Designing a nanobody against an alphaproteobacterial heme-binding protein

The starting design was a nanobody (VHH) that sat against a patch of loops and neighbouring helices on a heme-binding protein from Alphaproteobacteria.

Target sequence: MTDTTPFLKLTNEGAHKIMAAAVAKAHETGVPECISVVDPGGHLICFTKMDGAFVQSIDSSLRKAMTSASYGNPTGLMPEGPDIRLAIATDGKRINLPGGLPIIVDGHVIGGIGVGSGTGAEDHVVAKAGVAALEGAQQFD

Starting nanobody: QLQLVESGGGLVQAGGSMRLSCAASRNIGDYYMGWHRQAPGKQRELVAKITRTVANYADSVKGRFTISRDNTKNTVYLQMNSLKVEDTAVYYCAAVMVEMNNEYWGQGTQVTVSS

In silico complex, binder last:
């Protein structure tokens, strides 16, 4: 056993590839979005607010990205009750809204994407398109 | 709980026009609003949806139908022009809160287009 271990993290170039695909998908749906891409620590790498997206979705997209990167699962799947307690305990960094997906390569959570301002289903579709742009990334239904 | 009530349906001849209304029981500013329809023996399909100002339409109705909303009256409209027999269906108003998945549905209004 050692005191350190290797890990994988999303690069800036990888994050922008994800962002470009998500933005393209949002144009196809016709629903303007806020899109955040974070590293495995939940730190923002890149962000965009499409014209017409809601201002509060600046925050919600970031928090969905942070939640999915931390949890390693799509956002919005927690039961009611525990979701509120975890949001309070984490000062809103853990949120239970659809539209966040972890970016998983070779079993490592290397980052996360969060999409806000559509319906939950529309946000999820855009997040999926972003993840699909990164070769080798785990896909989600 | 948000309640939606459709009105304005009825019988119309092919080529005619009709306007549907959907009255909401409370403020709809945080909701995406839409119209769906279900023809006899078919699955319910999206016809049109609207955010604050951005509207999207099914290909089958583009150029003929217009969705609009008046948030001061908590009402959503569907203007249907150049109606075809294929437009015959029960039309439902639907609402989904922004960033949520929960759907609210009206009880529907019948539109019948005769040839």
């Amino acid at each position: 056993m050692t005191d350190t271990t290797p890990f994988l993290k999303l690069t800036n170039e990888g994050a922008h590839k994800i962002m470009a695909a998500a933005v393209a998908k949002a144009h196809e749906t016709g629903v303007p979005e806020c899109i955040s891409v974070v590293d495995p620590g939940g730190h923002l790498i890149c962000f965009t607010k499409m014209d017409g997206a809601f201002v509060q979705s600046i925050d919600s997209s970031l928090r969905k990205a942070m939640t999915s990167a931390s949890y390693g699962n799509p956002t919005g799947l927690m039961p009611e009750g525990p979701d509120i307690r975890l949001a309070i305990a984490t000062d809103g960094k853990r949120i239970n809204l659809p539209g966040g997906l972890p970016i998983i390569v070779d079993g490592h959570v290397i980052g996360g994407i969060g999409v806000g301002s559509g319906t939950g289903a529309e946000d999820h579709v855009v997040a999926k398109a972003g993840v699909a742009a990164l070769e080798g990334a785990q896909q989600f239904d | 709980q948000l309640q939606l009530v459709e009105s304005g349906g009825g019988l119309v001849q092919a080529g005619g026009s009709m306007r549907l209304s959907c009255a909401a029981s409370r403020n709809i500013g945080d909701y995406y609003m839409g119209w769906h329809r279900q023809a006899p023996g078919k699955q319910r399909e999206l016809v049109a949806k609207i955010t604050r100002t951005v509207a999207n339409y099914a290909d089958s109705v583009k150029g003929r139908f217009t969705i609009s909303r008046d948030n001061t009256k908590n009402t959503v409209y569907l203007q249907m022009n150049s109606l075809k027999v294929e437009d015959t269906a029960v039309y439902y108003c639907a609402a989904v809160m922004v960033e949520m998945n929960n759907e609210y549905w009206g009880q529907g209004t019948q539109v019948t287009v005769s040839s």

All structures and binding outcomes here were computed, not measured. Numbering runs sequentially along each chain rather than following an antibody scheme.

CDR3 lay along the target's stretch from Gly116 to Ala121, with binder Glu99 and Met100 making backbone hydrogen bonds to it. Tyr32 of CDR1 leaned on the same stretch. From CDR2, Lys49 paired with target Glu122, and Arg52 rested on target Phe54.

Round 1 tried N101H in CDR3, where Asn101 had touched target Gly120 and hydrogen-bonded to the Ala121 backbone. The variant was a poorer predicted binder, so the template stayed. It could not be placed reliably on the target; perhaps a rigid ring fitted badly so near the target's backbone.

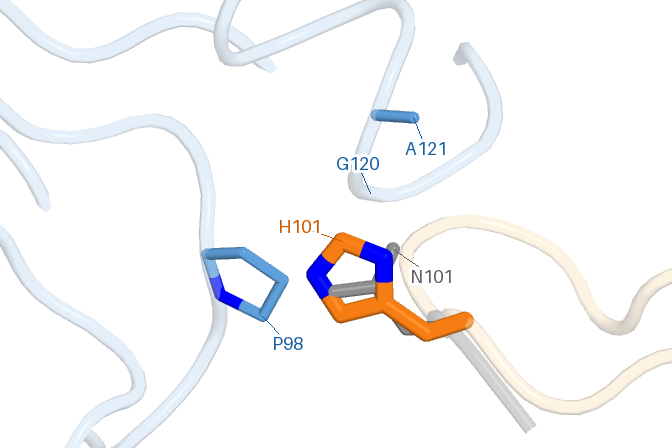
N101H near target Gly120 and Ala121, with the old side chain gray, the new one orange and target residues blue. Throughout, dashed lines are the polar contacts of just the one model drawn; the text follows the consensus of the predictions, so the two can differ.

Round 2 was Y32S/T53D. Tyr32 had covered target Phe54 and Ser117 through Thr119, hydrogen-bonding to the Ser117 backbone, while Thr53 had no lasting contact. Predicted affinity increased, and this became the template. Ser32 only grazed target Thr119, Asp53 made no steady contact, and binder Glu99 stopped packing against target Ser117. The tyrosine may have crowded the loop despite its contacts, though the two changes were not separated.

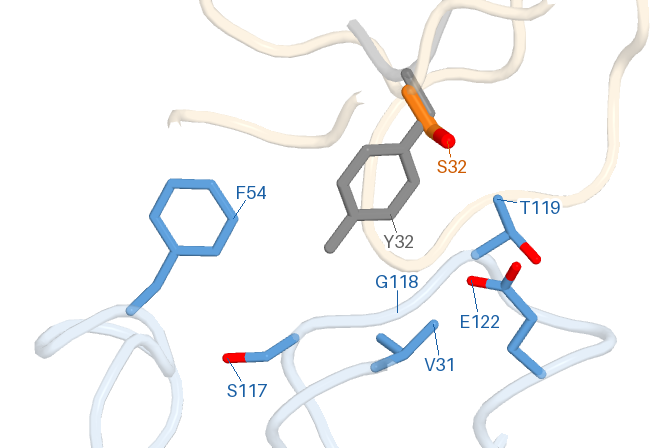
Y32S beside target Phe54, Ser117, Gly118 and Thr119.

Round 3, N101T, again replaced the asparagine that met target Gly120 and Ala121. It was predicted to be tolerated, with no real difference, and was not kept. Thr101 just brushed target Pro98 and Gly120, suggesting that the asparagine's hydrogen bond was dispensable.

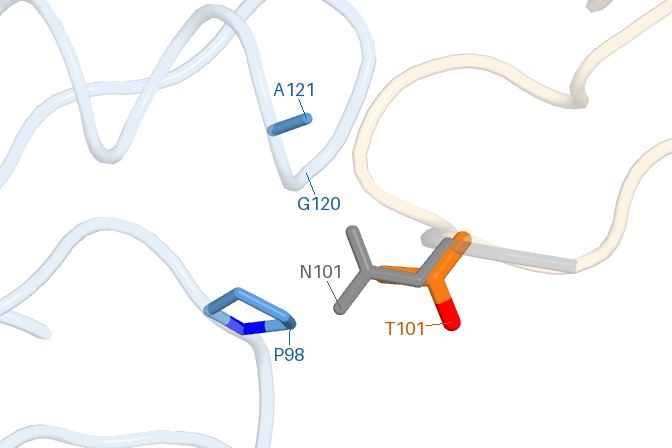
N101T beside target Pro98, Gly120 and Ala121.

In round 4, K49Y replaced the CDR2 lysine that formed a salt bridge with target Glu122. The modelled interface deteriorated sharply, and the change was dropped. No trustworthy pose emerged, but lost charge pairing and added bulk were both plausible causes.

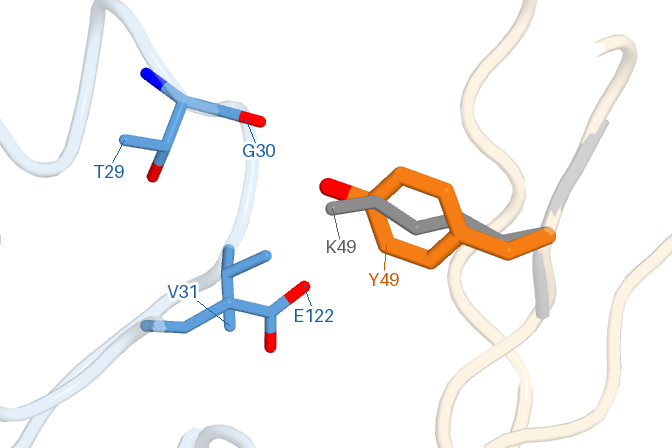
K49Y laid onto the template's pose, near target Thr29, Val31 and Glu122.

Round 5 put a smaller polar residue in place of that same salt-bridging lysine, K49N. This was computed to be unfavorable, so Lys49 stayed. Asn49 hydrogen-bonded to target Glu122, and packing against target Gly30 passed from binder Asn56 to Val54. A neutral hydrogen bond apparently could not replace the charge pair.

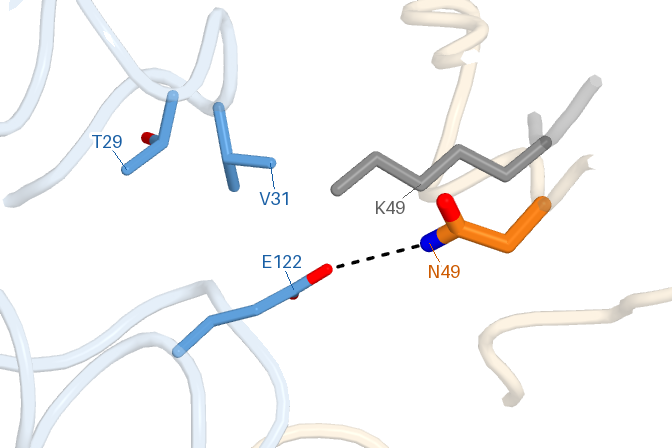
K49N with target Thr29, Val31 and Glu122.

Round 6 made S32V in CDR1, where serine had scarcely reached target Thr119. The modelled interface improved, and Val32 joined the template. It sat properly against Thr119, although binder Glu99 lost its hydrogen bond to the target's Ser117 backbone. A compact hydrophobic side chain probably filled space that serine had left open.

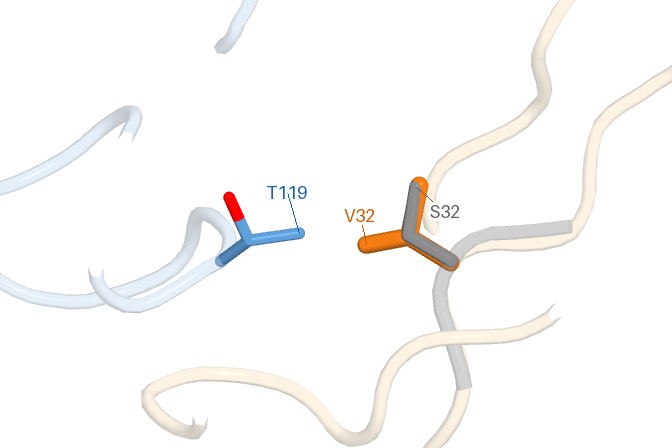
S32V next to target Thr119.

Round 7 was R52N in CDR2. The arginine had lain against target Phe54 and hydrogen-bonded to the target's Ala53 backbone. The variant was a better predicted binder and was carried forward. Asn52 kept the Phe54 contact and bonded to the backbone of target Gly52 instead. The shorter side chain may have done a similar job with less flexibility to lose.

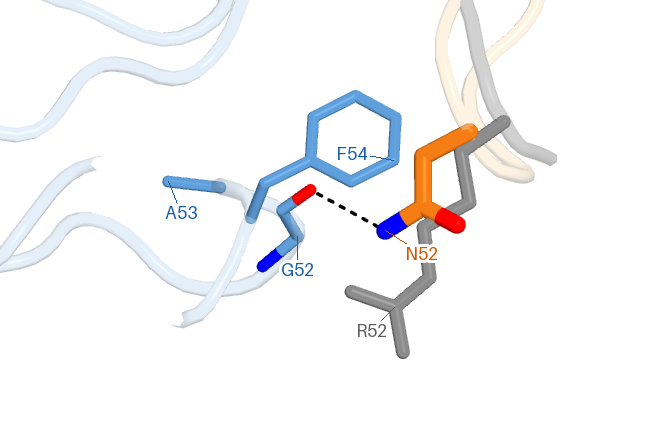
R52N with target Gly52, Ala53 and Phe54.

Round 8 combined K49G/N56H. Lys49 had paired with target Glu122, and Asn56 had touched target Gly30 and hydrogen-bonded to its backbone. Predicted affinity decreased, and neither change was kept. Gly49 made no stable contact, while His56 stayed against Gly30 without the hydrogen bond. The missing salt bridge was a likely cause, but the histidine could have contributed.

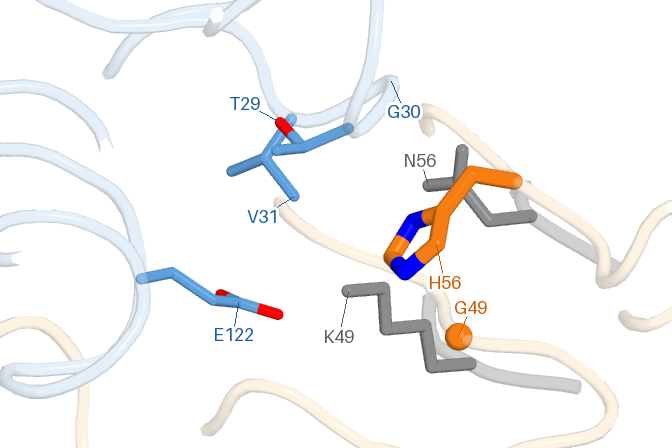
K49G/N56H near target Thr29, Gly30 and Glu122.

Round 9 tried G29F/K49G, changing a CDR1 glycine that skimmed target Phe54 along with the lysine facing target Glu122. The pair was predicted to be damaging and was discarded. Phe29 still hardly reached Phe54, the salt bridge vanished, and binder Asn56 lost its hydrogen bond to target Gly30. The added ring seemingly offered little to offset those losses.

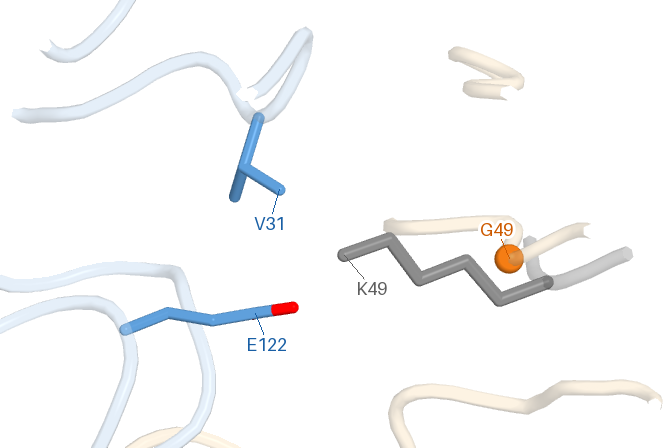
K49G with target Val31 and Glu122.

Round 10 brought N56Y/V96T/N101M. Asn56 had contacted target Gly30, Val96 had rested on target Thr119, and Asn101 had met target Gly120 and Ala121. The combination was computed to be favorable and became the template. Tyr56 spread across target Thr29 and Gly30, Thr96 stayed on Thr119, and Met101 lay over target Pro98, Gly120 and Ala121. Elsewhere, binder Val32 reached target Gly118, binder Thr51 met target Pro32, and Lys49 gained a hydrogen bond to the target's Thr29 backbone. Broader packing probably helped, but no single change could be credited.

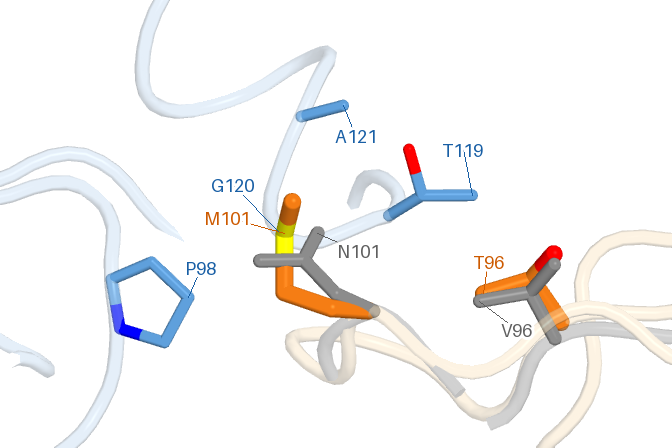
V96T/N101M against target Pro98, Thr119, Gly120 and Ala121.

Round 11 was Y56T/E99N. Tyr56 had covered target Thr29 and Gly30. Glu99 had formed a salt bridge with target Lys64, hydrogen-bonded to Ser57 and Ser60 and touched Gly116, though it sat near the like-charged Asp123. Predicted affinity decreased steeply, and the template was retained. Thr56 hydrogen-bonded to the Gly30 backbone. Asn99 touched target Leu97 and kept the backbone bond to Gly118, but lost the serines and offered Lys64 only a hydrogen bond. The contacts just gained by binder Val32, Lys49 and Thr51 also disappeared. Disrupting the glutamate's network was a plausible cause, though not an isolated one.

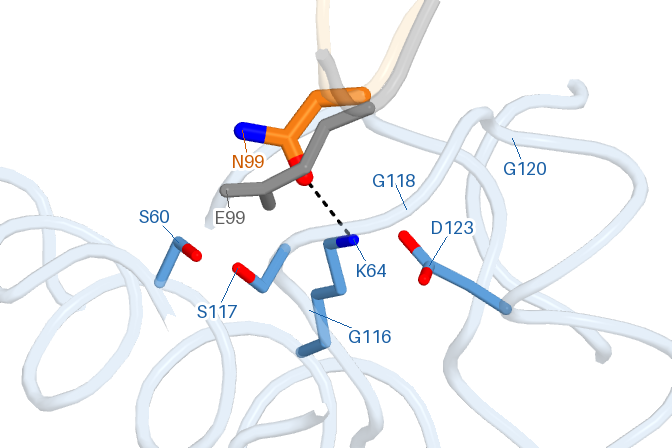
E99N among target Ser60, Lys64, Gly118 and Asp123.

Round 12 tested V54W at a CDR2 valine that rested on target Pro32. The variant was a much poorer predicted binder and was set aside. Trp54 kept Pro32 and also reached target Asp51 and Gly52, so the contacts did not explain the result. The large ring may have been awkward to accommodate.

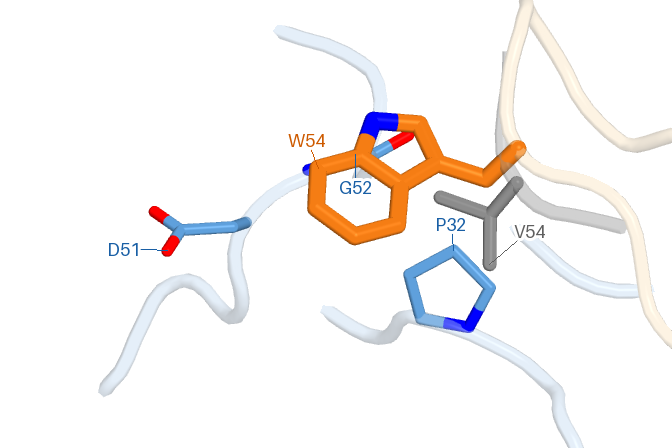
V54W beside target Pro32, Asp51 and Gly52.

Round 13, Y56H/E99S, replaced the tyrosine on target Thr29 and Gly30 and the glutamate linked to target Ser57, Ser60 and Lys64. It was computed to be strongly unfavorable and was not adopted. The binder's placement was too uncertain to read contacts from. Serine presumably lacked the reach and charge for that site, although His56 might have shared the blame.

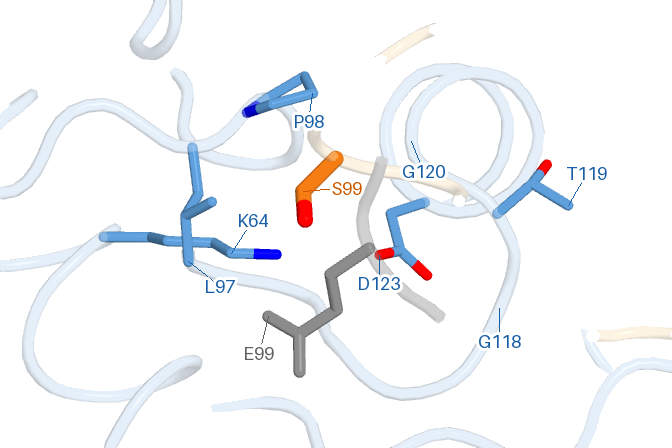
E99S laid onto the template's pose, near target Lys64, Gly118 and Asp123.

In round 14, V32Y restored the original tyrosine where valine had contacted target Gly118 and Thr119. The modelled interface deteriorated greatly, and Val32 stayed. No dependable pose was found. This fitted the idea that a large ring crowded the loop, possibly more so after the intervening changes.

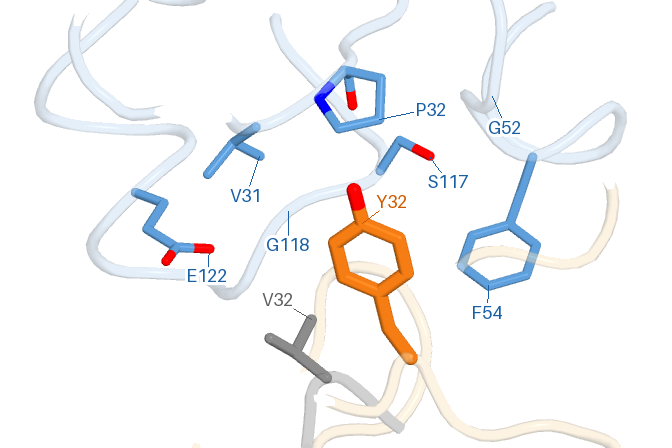
V32Y near target Phe54, Ser117 and Gly118.

Round 15 made E99T alone, at the glutamate that engaged target Ser57, Ser60 and Lys64. It was predicted to be severely damaging and was rejected. The variant had no convincing position on the target. With this change isolated, the likely reading was that the site needed glutamate's length and charge, despite nearby target Asp123.

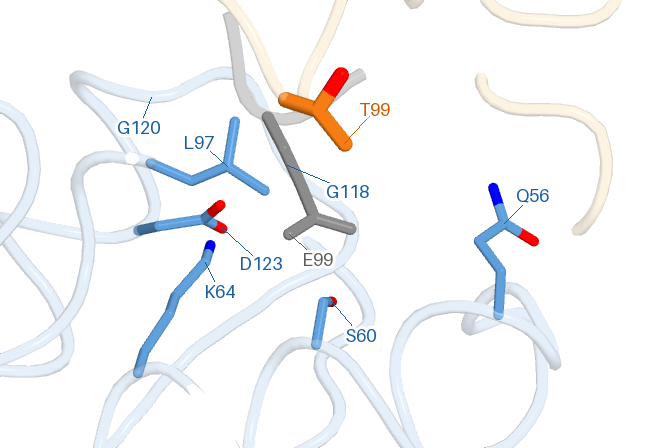
E99T laid onto the template's pose, near target Ser60, Lys64 and Asp123.

Round 16 tried V32I, slightly enlarging the valine on target Gly118 and Thr119. Predicted affinity was essentially unchanged, so the template kept valine. Ile32 touched the same residues, suggesting room for an extra carbon but no benefit from it.

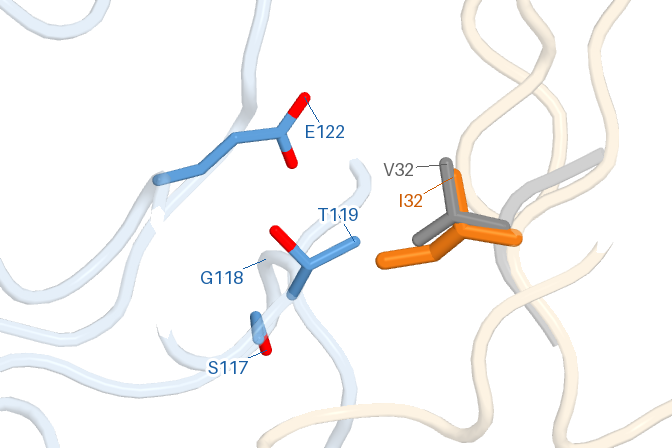
V32I beside target Gly118 and Thr119.

The best design was the template from round 10, carrying Y32V/R52N/T53D/N56Y/V96T/N101M relative to the start. It was a far better predicted binder than the starting nanobody, with a confidently modelled interface.

Final nanobody: QLQLVESGGGLVQAGGSMRLSCAASRNIGDYVMGWHRQAPGKQRELVAKITNDVAYYADSVKGRFTISRDNTKNTVYLQMNSLKVEDTAVYYCAATMVEMMNEYWGQGTQVTVSS

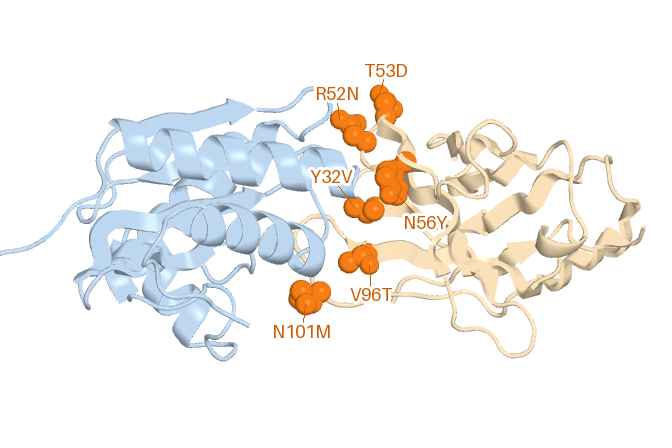
The final complex, with the target pale blue, the binder pale orange and side chains that differ from the start as orange spheres.

The predictions favored two charged anchors on the binder: Glu99 facing target Ser57, Ser60 and Lys64, and Lys49 facing target Glu122. Backbone hydrogen bonds from binder Glu99 and Met100 held CDR3 along the target's Gly118 to Gly120 loop, with binder Val98 against target Phe54 and Ser117.

Around those anchors, they favored a compact aliphatic residue, valine or isoleucine, at binder position 32, asparagine over arginine at 52, and valine over tryptophan at 54. Binder Tyr56, Thr96 and Met101 were favorable as a set, packing against the target around Gly30, Thr119 and Pro98 respectively. The changes to avoid, according to the predictions, were neutral replacements for either anchor, tyrosine at 32, tryptophan at 54 and histidine at 101. Touching more of this target did not by itself make a better predicted binder.